An exposed phenylalanine, set in a short hydrophobic stretch between two aspartates, marks this site on an SGNH hydrolase-type esterase domain-containing protein from Eubacteriales. All structures and outcomes described here are computed predictions, and none has been measured.

Target sequence: MKKRILCFGDSNTWGAVPAEGTRHPDDVRWTGILAAELGNEYQVIEEGYNGRTTVHDDPVENRLSGIAYFEACLDSQSPLDLIILMLGTNDLKARFGVDPYTIAFGFGRYLNAVKTVPMAGNRPEVLLAAPLLIDPSYKDVPLFLDMFGEGAVERSERFAEAYEAFAKENGVHFIDASKYGKASVRDGVHMEAEYHEKLGKAFAEKVKEILG

Starting minibinder, 75 residues: DVMDEVEEVVREAERTRDSEAAGFKFENAIKGLGLSSDEKRYLARLLLFGIATGDSEAAIEAIERAIEEMLRKQS

In silico complex, binder last:
């Protein structure tokens, strides 16, 4: 019986190619690398979605929040052994007015859903992943400068401390994805293939540590 | 031409609701116009307006008018 891992994330989980808006192939994006590293004892379930926030509905970009879909996703994808949550980058868009500590607190909605939503099987483990640092080159993309505003690099540097504190307080697993993945200078937000590979391998090691 | 590319980008953005892909394609469409950073940022805001309202035609009109005015100032 395969161990089932839900990868719930944004464009960097979906596999956006920097500055192009296309999708890295499944053997390049980190969820596919993860699946290859784990092998046949595991099943990786991809739920990356461009522009996904944690808890912010976004009428400006016509998107529902991650939490609005997450509860249905838990049921439809169950049973699950582990959920990897890597979100927060899109929450830094200036229109939401939040910082990484506030963003981390929003994961309380996700943890509550994991405890309460009807789903098949046992309740899964949760791995909270601090997302990548934003690179200063985001300012060279006019749409990104407009959406993220000034100071996004500095705010992204607080993800790891905020997420680690939240994970410790709530007894869930933590990994700092920014130690393994790096935003490309092409758009300052998305990863090139090299970093998808490094991140996927780092997640594989962490998953084996959690699930055995 | 540039305006044909802009129109296609704006309409595709409405269909796909992928503002980031639209932003990259939009930047490529206008990059040869010699616009300042502030002018490009203003145009990106008009693109986002079209995405937010779902009114591609209003956004295209606003963008075209803005580009014409910006280019007129270059001469």
């Amino acid at each position: 019986m395969k161990k089932r891992i839900l990868c719930f994330g944004d464009s960097n989980t979906w596999g956006a190619v920097p500055a192009e808006g296309t999708r890295h192939p499944d053997d390049v994006r980190w969820t596919g690398i993860l699946a290859a590293e784990l092998g046949n004892e595991y099943q990786v379930i991809e739920e990356g979605y461009n522009g996904r926030t944690t808890v912010h509905d976004d009428p400006v970009e016509n998107r529902l929040s991650g939490i609005a879909y997450f509860e249905a996703c838990l049921d439809s994808q169950s049973p699950l052994d582990l959920i990897i949550l890597m979100l927060g980058t899109n929450d830094l868009k200036a229109r939401f007015g939040v910082d990484p500590y506030t963003i981390a607190f929003g994961f309380g909605r996700y943890l509550n859903a994991v405890k309460t939503v009807p789903m098949a099987g046992n309740r899964p483990e949760v791995l909270l992943a601090a997302p990548l640092l934003i690179d200063p080159s985001y300012k060279d993309v006019p749409l990104f400068l407009d959406m993220f505003g000034e100071g996004a690099v500095e705010r992204s540097e607080r993800f790891a401390e905020a997420y680690e504190a939240f994970a410790k307080e709530n007894g869930v697993h933590f990994i700092d994805a920014s130690k393994y993945g790096k935003a490309s200078v092409r758009d300052g937000v998305h990863m090139e293939a090299e970093y998808h590979e490094k991140l996927g391998k780092a997640f594989a090691e962490k998953v084996k540590e959690i699930l055995g | 031409d540039v305006m044909d590319e802009v129109e296609e980008v704006v309409r595709e953005a409405e269909r796909t609701r992928d503002s980031e892909a639209a932003g990259f394609k939009f930047e490529n469409a206008i990059k040869g116009l010699g616009l300042s950073s502030d002018e490009k940022r203003y145009l990106a805001r008009l693109l986002l307006f079209g995405i937010a309202t779902g009114d591609s035609e209003a956004a295209i009109e606003a963008i075209e008018r803005a580009i014409e005015e910006m280019l007129r100032k270059q001469s």

The binder faces the site mainly with helices 2 and 3. Each variant is made from, and compared with, the current lead, which at first is the starting design.

## Ser37Met

If the binder is given Ser37Met, it is predicted to bind the target better. Ser37, in helix 3, has no steady contact, whereas methionine lies against the target's Asp140, Pro142 and Leu145. The longer, nonpolar side chain probably covers surface that serine cannot reach. Although binder Leu48 and Ala52 lose some contact with target Val60, this variant becomes the current lead.

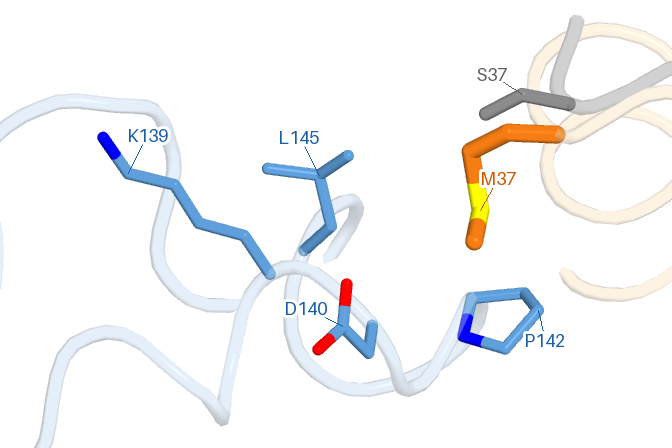
Ser37Met beside target Lys139, Asp140, Pro142 and Leu145, with the old side chain gray, the new one orange and target residues blue. In every panel, a dashed line is a polar contact in that particular model; a bond that most other predictions lack is treated as absent in the text.

## Met37Gln and Ala52Ser

In the prediction, Met37Gln with Ala52Ser seems to hurt binding. Gln37 hydrogen-bonds to the target's Lys139 backbone and still touches Leu145, but leaves Asp140 and Pro142. Ser52, further along helix 3, meets target Val60 as alanine does. Lost packing at position 37 is the likelier cause, though neither mutation is tested alone.

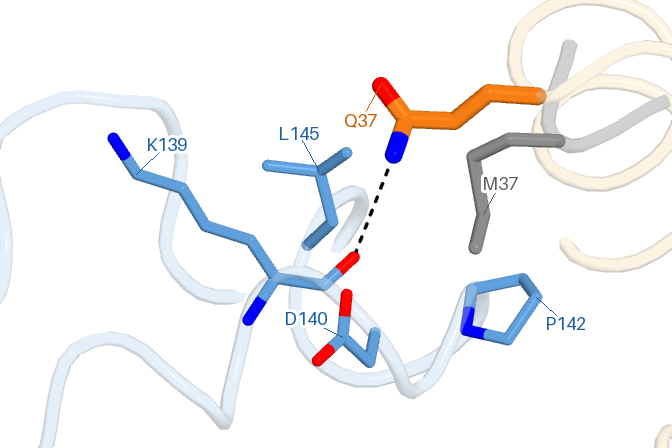
Met37Gln with target Lys139, Asp140, Pro142 and Leu145.

## Ala21Glu and Arg41Met

Carrying Ala21Glu and Arg41Met, the binder is expected to attach much less firmly. It cannot be placed reliably on the target. In the current lead, Ala21 in helix 2 grazes target Gly21, while Arg41 in helix 3 touches target Leu145 and forms a salt bridge with Asp146. Losing that bridge, or adding an acid near the target's Glu20, could be responsible.

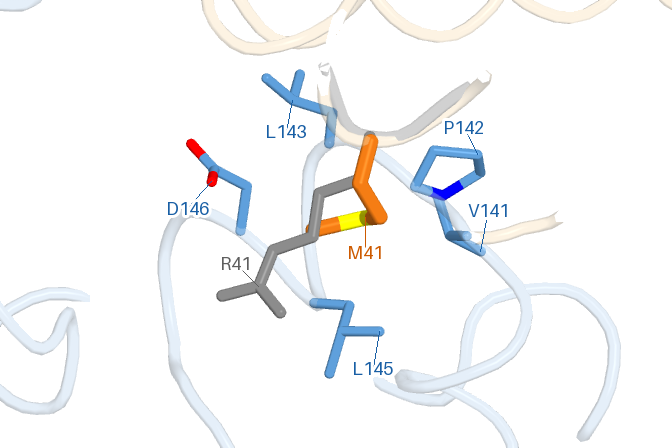
Arg41Met, laid onto the earlier design's pose, with target Pro142, Leu145 and Asp146.

## Ser19Ala

Relative to the current lead, Ser19Ala does essentially nothing to predicted binding. This helix 2 position loses its hydrogen bond to target Glu61 but still rests against it. Meanwhile, binder Asp18 gains a hydrogen bond to target Asn50, and binder Leu48 regains target Val60. The hydroxyl appears dispensable, or its loss is offset. Ser19 stays.

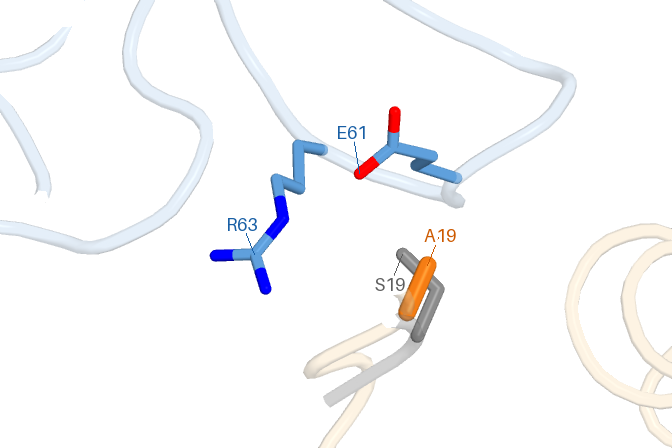
Ser19Ala with target Glu61 and Arg63.

## Phe24Leu and Arg45Tyr

The variant with Phe24Leu and Arg45Tyr is modelled as strongly affinity-lowering. No dependable bound arrangement emerges. In the current lead, Phe24 of helix 2 nestles among the target's Ala19, Glu20, Gly21, Val141, Phe144 and Asp187, and Arg45 of helix 3 pairs with target Asp146. Removing either the ring or the charge could explain the drop.

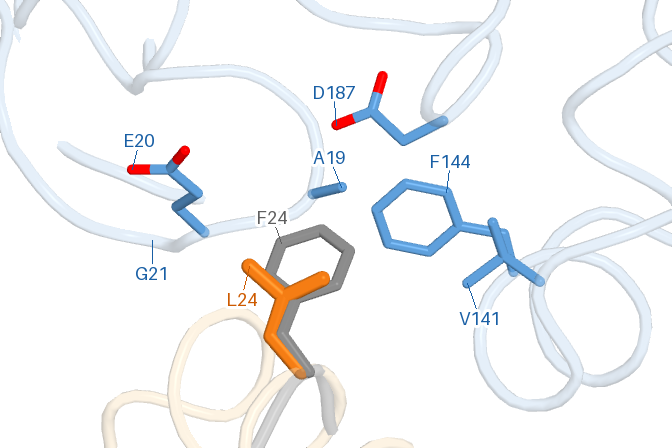
Phe24Leu, laid onto the earlier design's pose, with target Ala19, Val141, Phe144 and Asp187.

## Ser19Trp and Glu20Asn

Given Ser19Trp and Glu20Asn, the binder is expected to bind far worse. Trp19 stays against target Glu61 and hydrogen-bonds to its backbone. The binder's Glu20 leans on target Phe144 and hydrogen-bonds to His190, but the shorter asparagine only brushes them. Binder Leu48 also trades target Leu143 and Met147 for Val60. Lost reach at 20 or added bulk at 19 may unseat the interface.

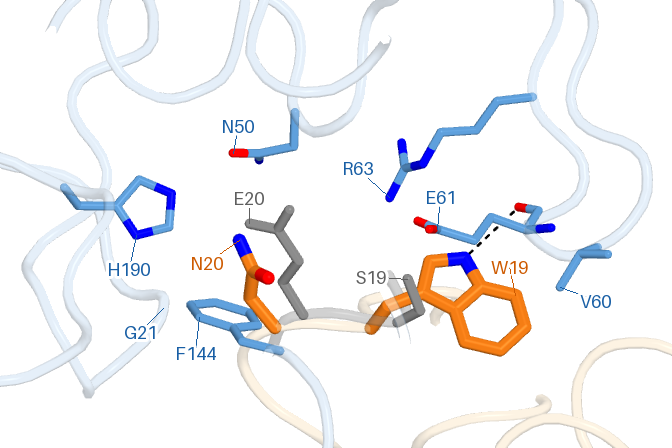
Ser19Trp and Glu20Asn with target Glu61, Phe144 and His190.

## Glu27Gln and Asn28Arg

Glu27Gln with Asn28Arg seems to help modelled binding. Gln27 keeps the contact with target Pro142 and adds a hydrogen bond to the Asp140 backbone. Arg28 reaches the backbone of target Ala19, where asparagine has no steady partner. Both new helix 2 side chains can donate hydrogen bonds, which plausibly suits exposed carbonyls. The pair joins Met37 in the current lead.

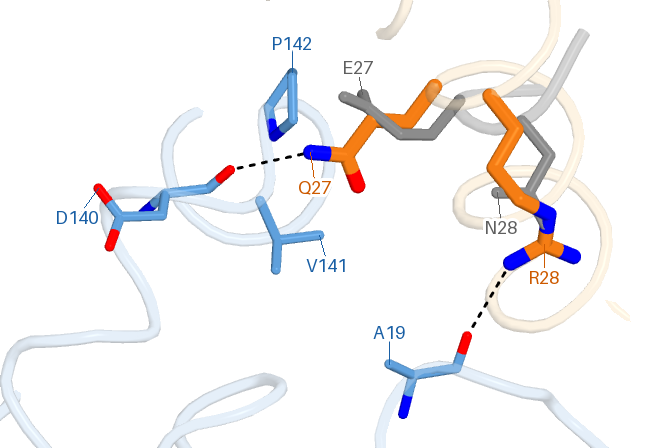
Glu27Gln and Asn28Arg with target Ala19, Asp140, Val141 and Pro142.

## Phe24Leu and Ala52Ser

With Phe24Leu and Ala52Ser, the binder is predicted to attach much less firmly. Leu24 retains the target's Ala19, Val141 and Phe144 but loses Glu20, Gly21 and Asp187, suggesting that it underfills the space. Ser52 loses alanine's backbone hydrogen bond with target Val60 and now only skims that residue. Binder Glu20 and Leu48 lose contacts too, and either mutation may contribute.

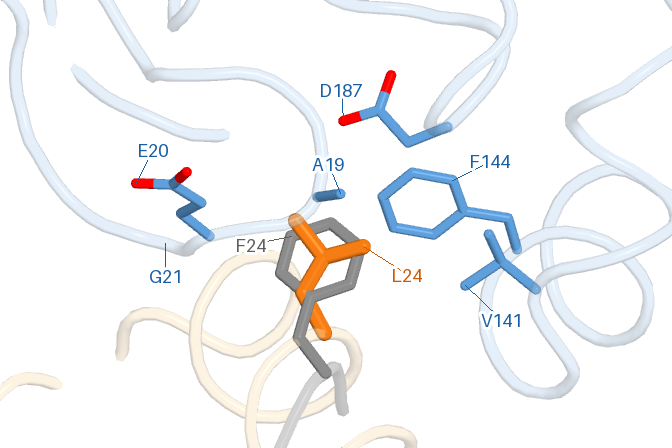
Phe24Leu with target Ala19, Glu20, Gly21, Val141, Phe144 and Asp187.

## Gln27Arg and Arg41Lys

Against the current lead, Gln27Arg with Arg41Lys sharply reduces computed binding. Arg27 keeps glutamine's contacts and adds target Val141. Lys41 still touches target Leu145 and Asp146, but makes neither the backbone hydrogen bond to the former nor the salt bridge to the latter. This suggests, without isolating it, that arginine's reach and forked tip matter at 41 beyond its charge.

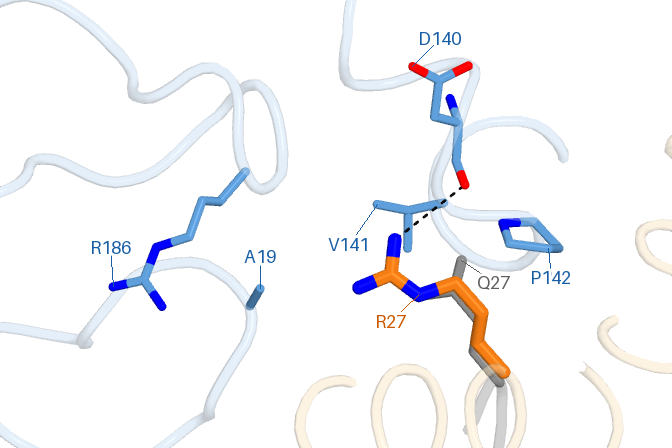
Gln27Arg with target Asp140, Val141 and Pro142.

## Thr53Ser

Variant Thr53Ser is predicted to be affinity-preserving. Neither side chain at this helix 3 position makes lasting contact with the target, so removing a methyl group presumably costs the interface nothing. The current lead keeps Thr53.

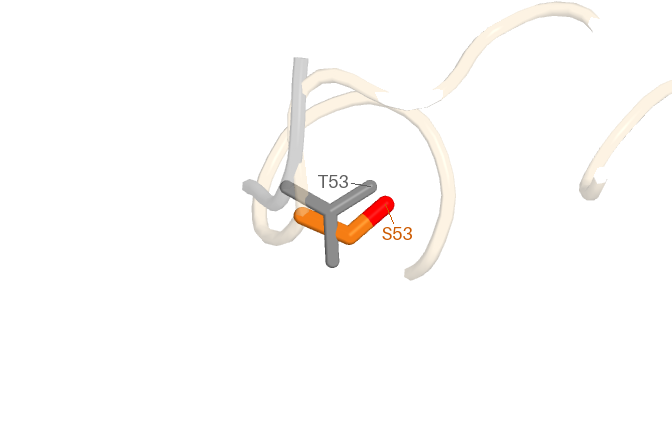
Thr53Ser, with no target residue near enough to draw.

## Arg45Glu

If the binder receives Arg45Glu, it is predicted to bind worse. Arg45 lies against target Asp146 and forms a salt bridge with it, while glutamate puts a negative charge beside the same carboxylate. Exchanging attraction for repulsion is the natural explanation, and Arg45 is retained.

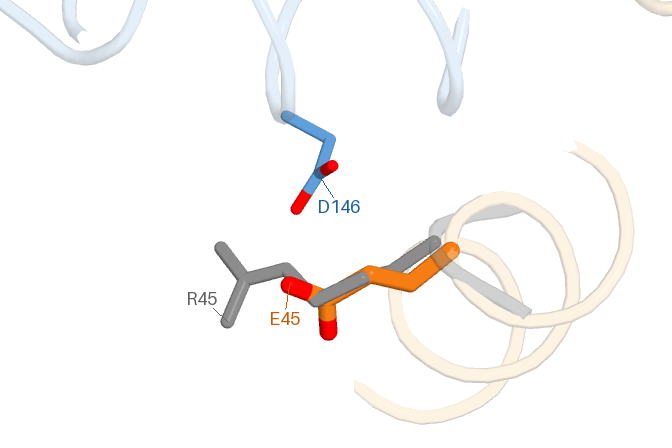
Arg45Glu with target Asp146.

## Phe24Pro

Phe24Pro seems to hurt predicted binding severely. Proline touches the target's Ala19, Val141 and Phe144 but misses Glu20, Gly21 and Asp187. Binder Gln27 and Met37 also let go of target Asp140, and new contacts from binder Glu20 and Arg41 do not compensate. Besides being small, proline lacks a backbone NH and may distort helix 2.

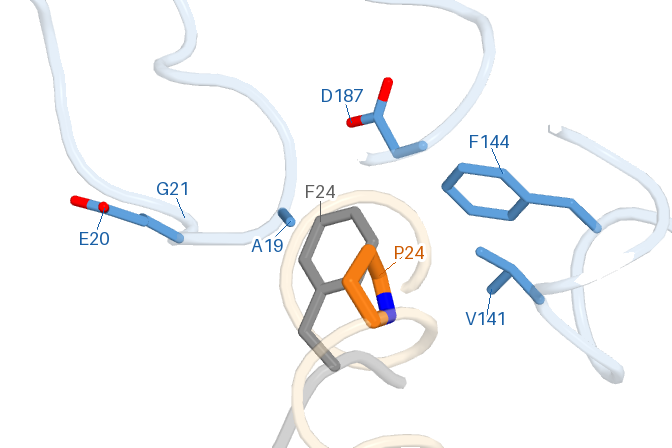
Phe24Pro with target Ala19, Glu20, Gly21, Val141, Phe144 and Asp187.

## Ala21Leu and Gly50Ala

Carrying Ala21Leu and Gly50Ala, the binder is expected to attach more firmly. The contacts do not show why: position 21 meets target Gly21 before and after, and position 50 has no steady partner. Leucine might cover more surface, and alanine might stabilize helix 3, since it favors helices more than glycine does. Both mutations enter the current lead.

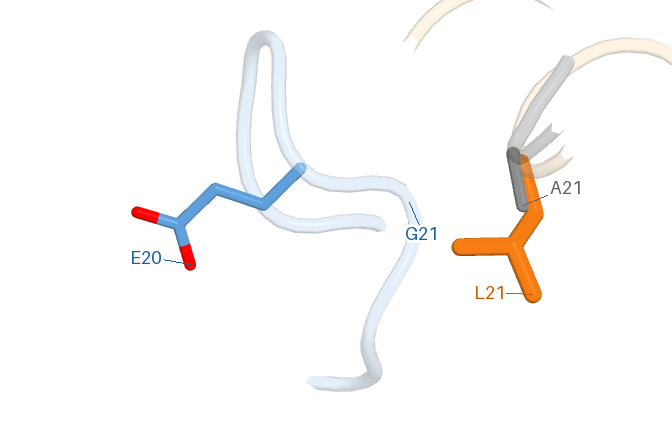
Ala21Leu with target Glu20 and Gly21.

## Phe24Val and Leu48Ala

Relative to the current lead, Phe24Val with Leu48Ala greatly reduces predicted binding. The complex is too uncertain to yield new contacts. Valine is much smaller than the Phe24 ring, and alanine is unlikely to span the target's Val60, Leu143 and Met147 as Leu48 does. Both helices probably lose hydrophobic packing at once.

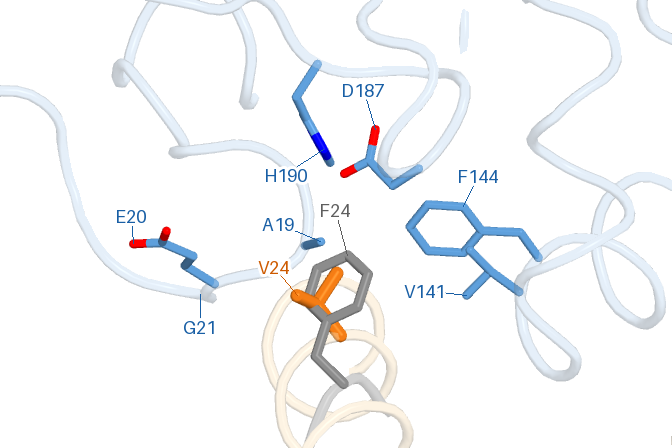
Phe24Val with target Ala19, Val141, Phe144 and Asp187.

## Gln27Asp and Arg28Pro

The variant with Gln27Asp and Arg28Pro is computed to be affinity-lowering. Asp27 still touches target Pro142, but the hydrogen bonds to the target's Asp140 and Ala19 backbones both disappear, consistent with neither new side chain being a donor. Binder Phe24 loses target Val141 and binder Ala44 loses target Pro142, perhaps because Pro28 disturbs helix 2.

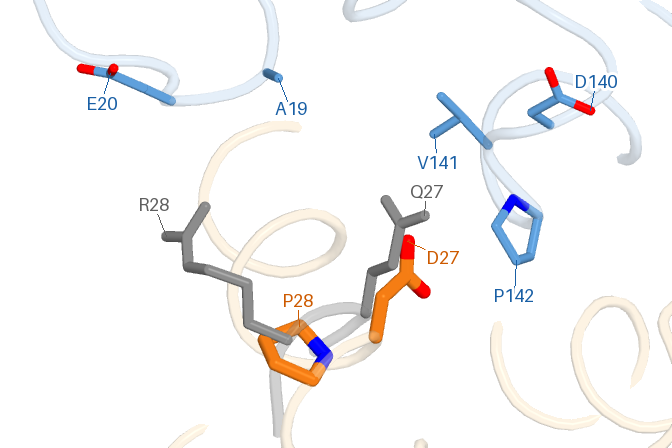
Gln27Asp and Arg28Pro with target Ala19, Asp140, Val141 and Pro142.

## Phe24Lys and Arg28Leu

Given Phe24Lys and Arg28Leu, the binder is expected to bind far worse. Its position on the target is unresolved. Lysine would bring a charge where the ring meets target Val141 and Phe144, and leucine's side chain cannot replace Arg28's hydrogen bond to target Ala19. Either could be costly.

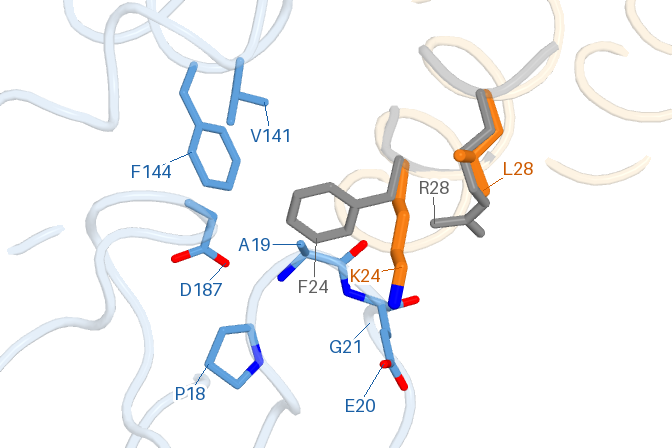
Phe24Lys and Arg28Leu, laid onto the earlier design's pose, with target Ala19, Val141 and Phe144.

## Lys40Ile

Lys40Ile seems to hurt modelled binding badly. Both side chains touch target Pro142 from helix 3, so that contact alone does not explain it. Nearby, binder Gln27, Met37 and Ala44 lose their respective contacts with target Asp140, Leu145 and Pro142, although binder Arg41 and Ile51 gain others. The stiff, branched isoleucine may shift how the helices sit.

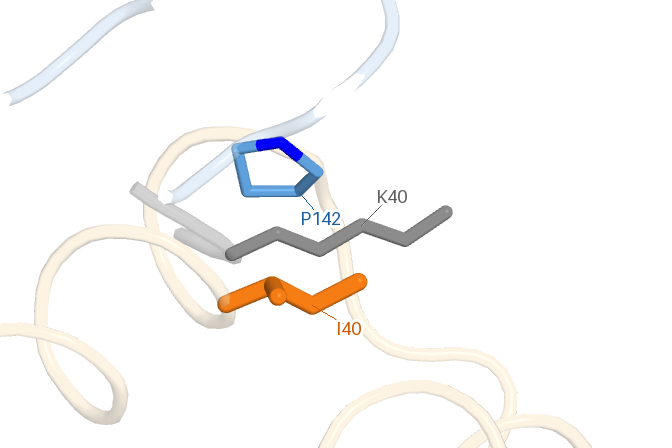
Lys40Ile with target Pro142.

## Ser19Glu

With Ser19Glu, the binder is predicted to attach much less firmly. No reliable placement is found. Ser19 hydrogen-bonds to target Glu61, so glutamate would probably crowd one acid against another. Since alanine is tolerated here, added charge or bulk is a better explanation than the missing hydroxyl.

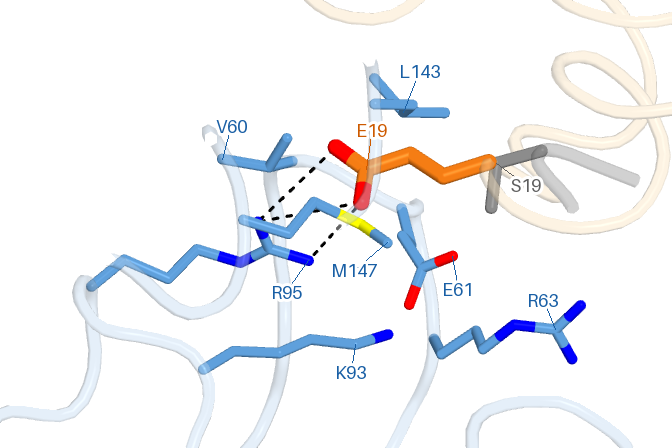
Ser19Glu with target Val60, Glu61 and Arg63.

## What the predictions favor

The best design carries Ala21Leu, Glu27Gln, Asn28Arg, Ser37Met and Gly50Ala. It is predicted to bind far better than the starting design, and its interface is modelled with confidence.

Final sequence: DVMDEVEEVVREAERTRDSELAGFKFQRAIKGLGLSMDEKRYLARLLLFAIATGDSEAAIEAIERAIEEMLRKQS

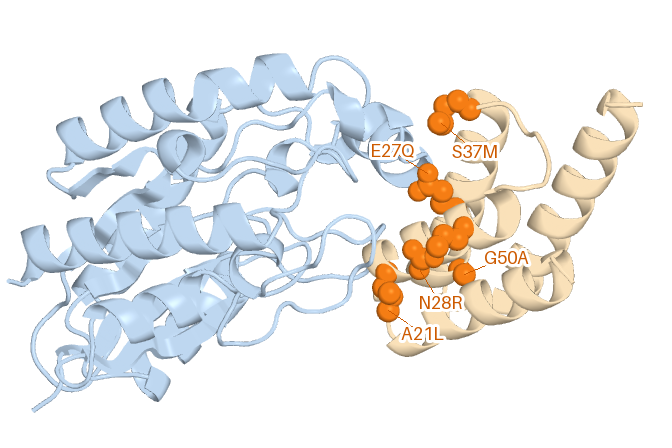
The final complex, with the target pale blue, the binder pale orange and side chains that differ from the start as orange spheres.

The predictions favor a hydrophobic center on the binder: an aromatic ring at 24 against target Val141 and Phe144, methionine at 37 over target Pro142 and Leu145, and leucine at 48 against target Val60, Leu143 and Met147. Every variant lacking Phe24 fares far worse, although only proline is tested alone. The case for Leu48 rests mainly on its contacts.

Around this center, they favor arginines at binder positions 41 and 45 facing target Asp146, hydrogen-bond donors at 27 and 28 for the target's backbone, and glutamate at 20 toward target His190. Of these, only Arg45 is tested by itself. Leu21 and Ala50 are favored as a pair, lysine is preferred at 40, and position 19 suits a small residue such as serine or alanine.

The changes to avoid are acids facing target Glu61 or Asp146, smaller or charged replacements for binder Phe24, isoleucine at 40, and proline within helix 2.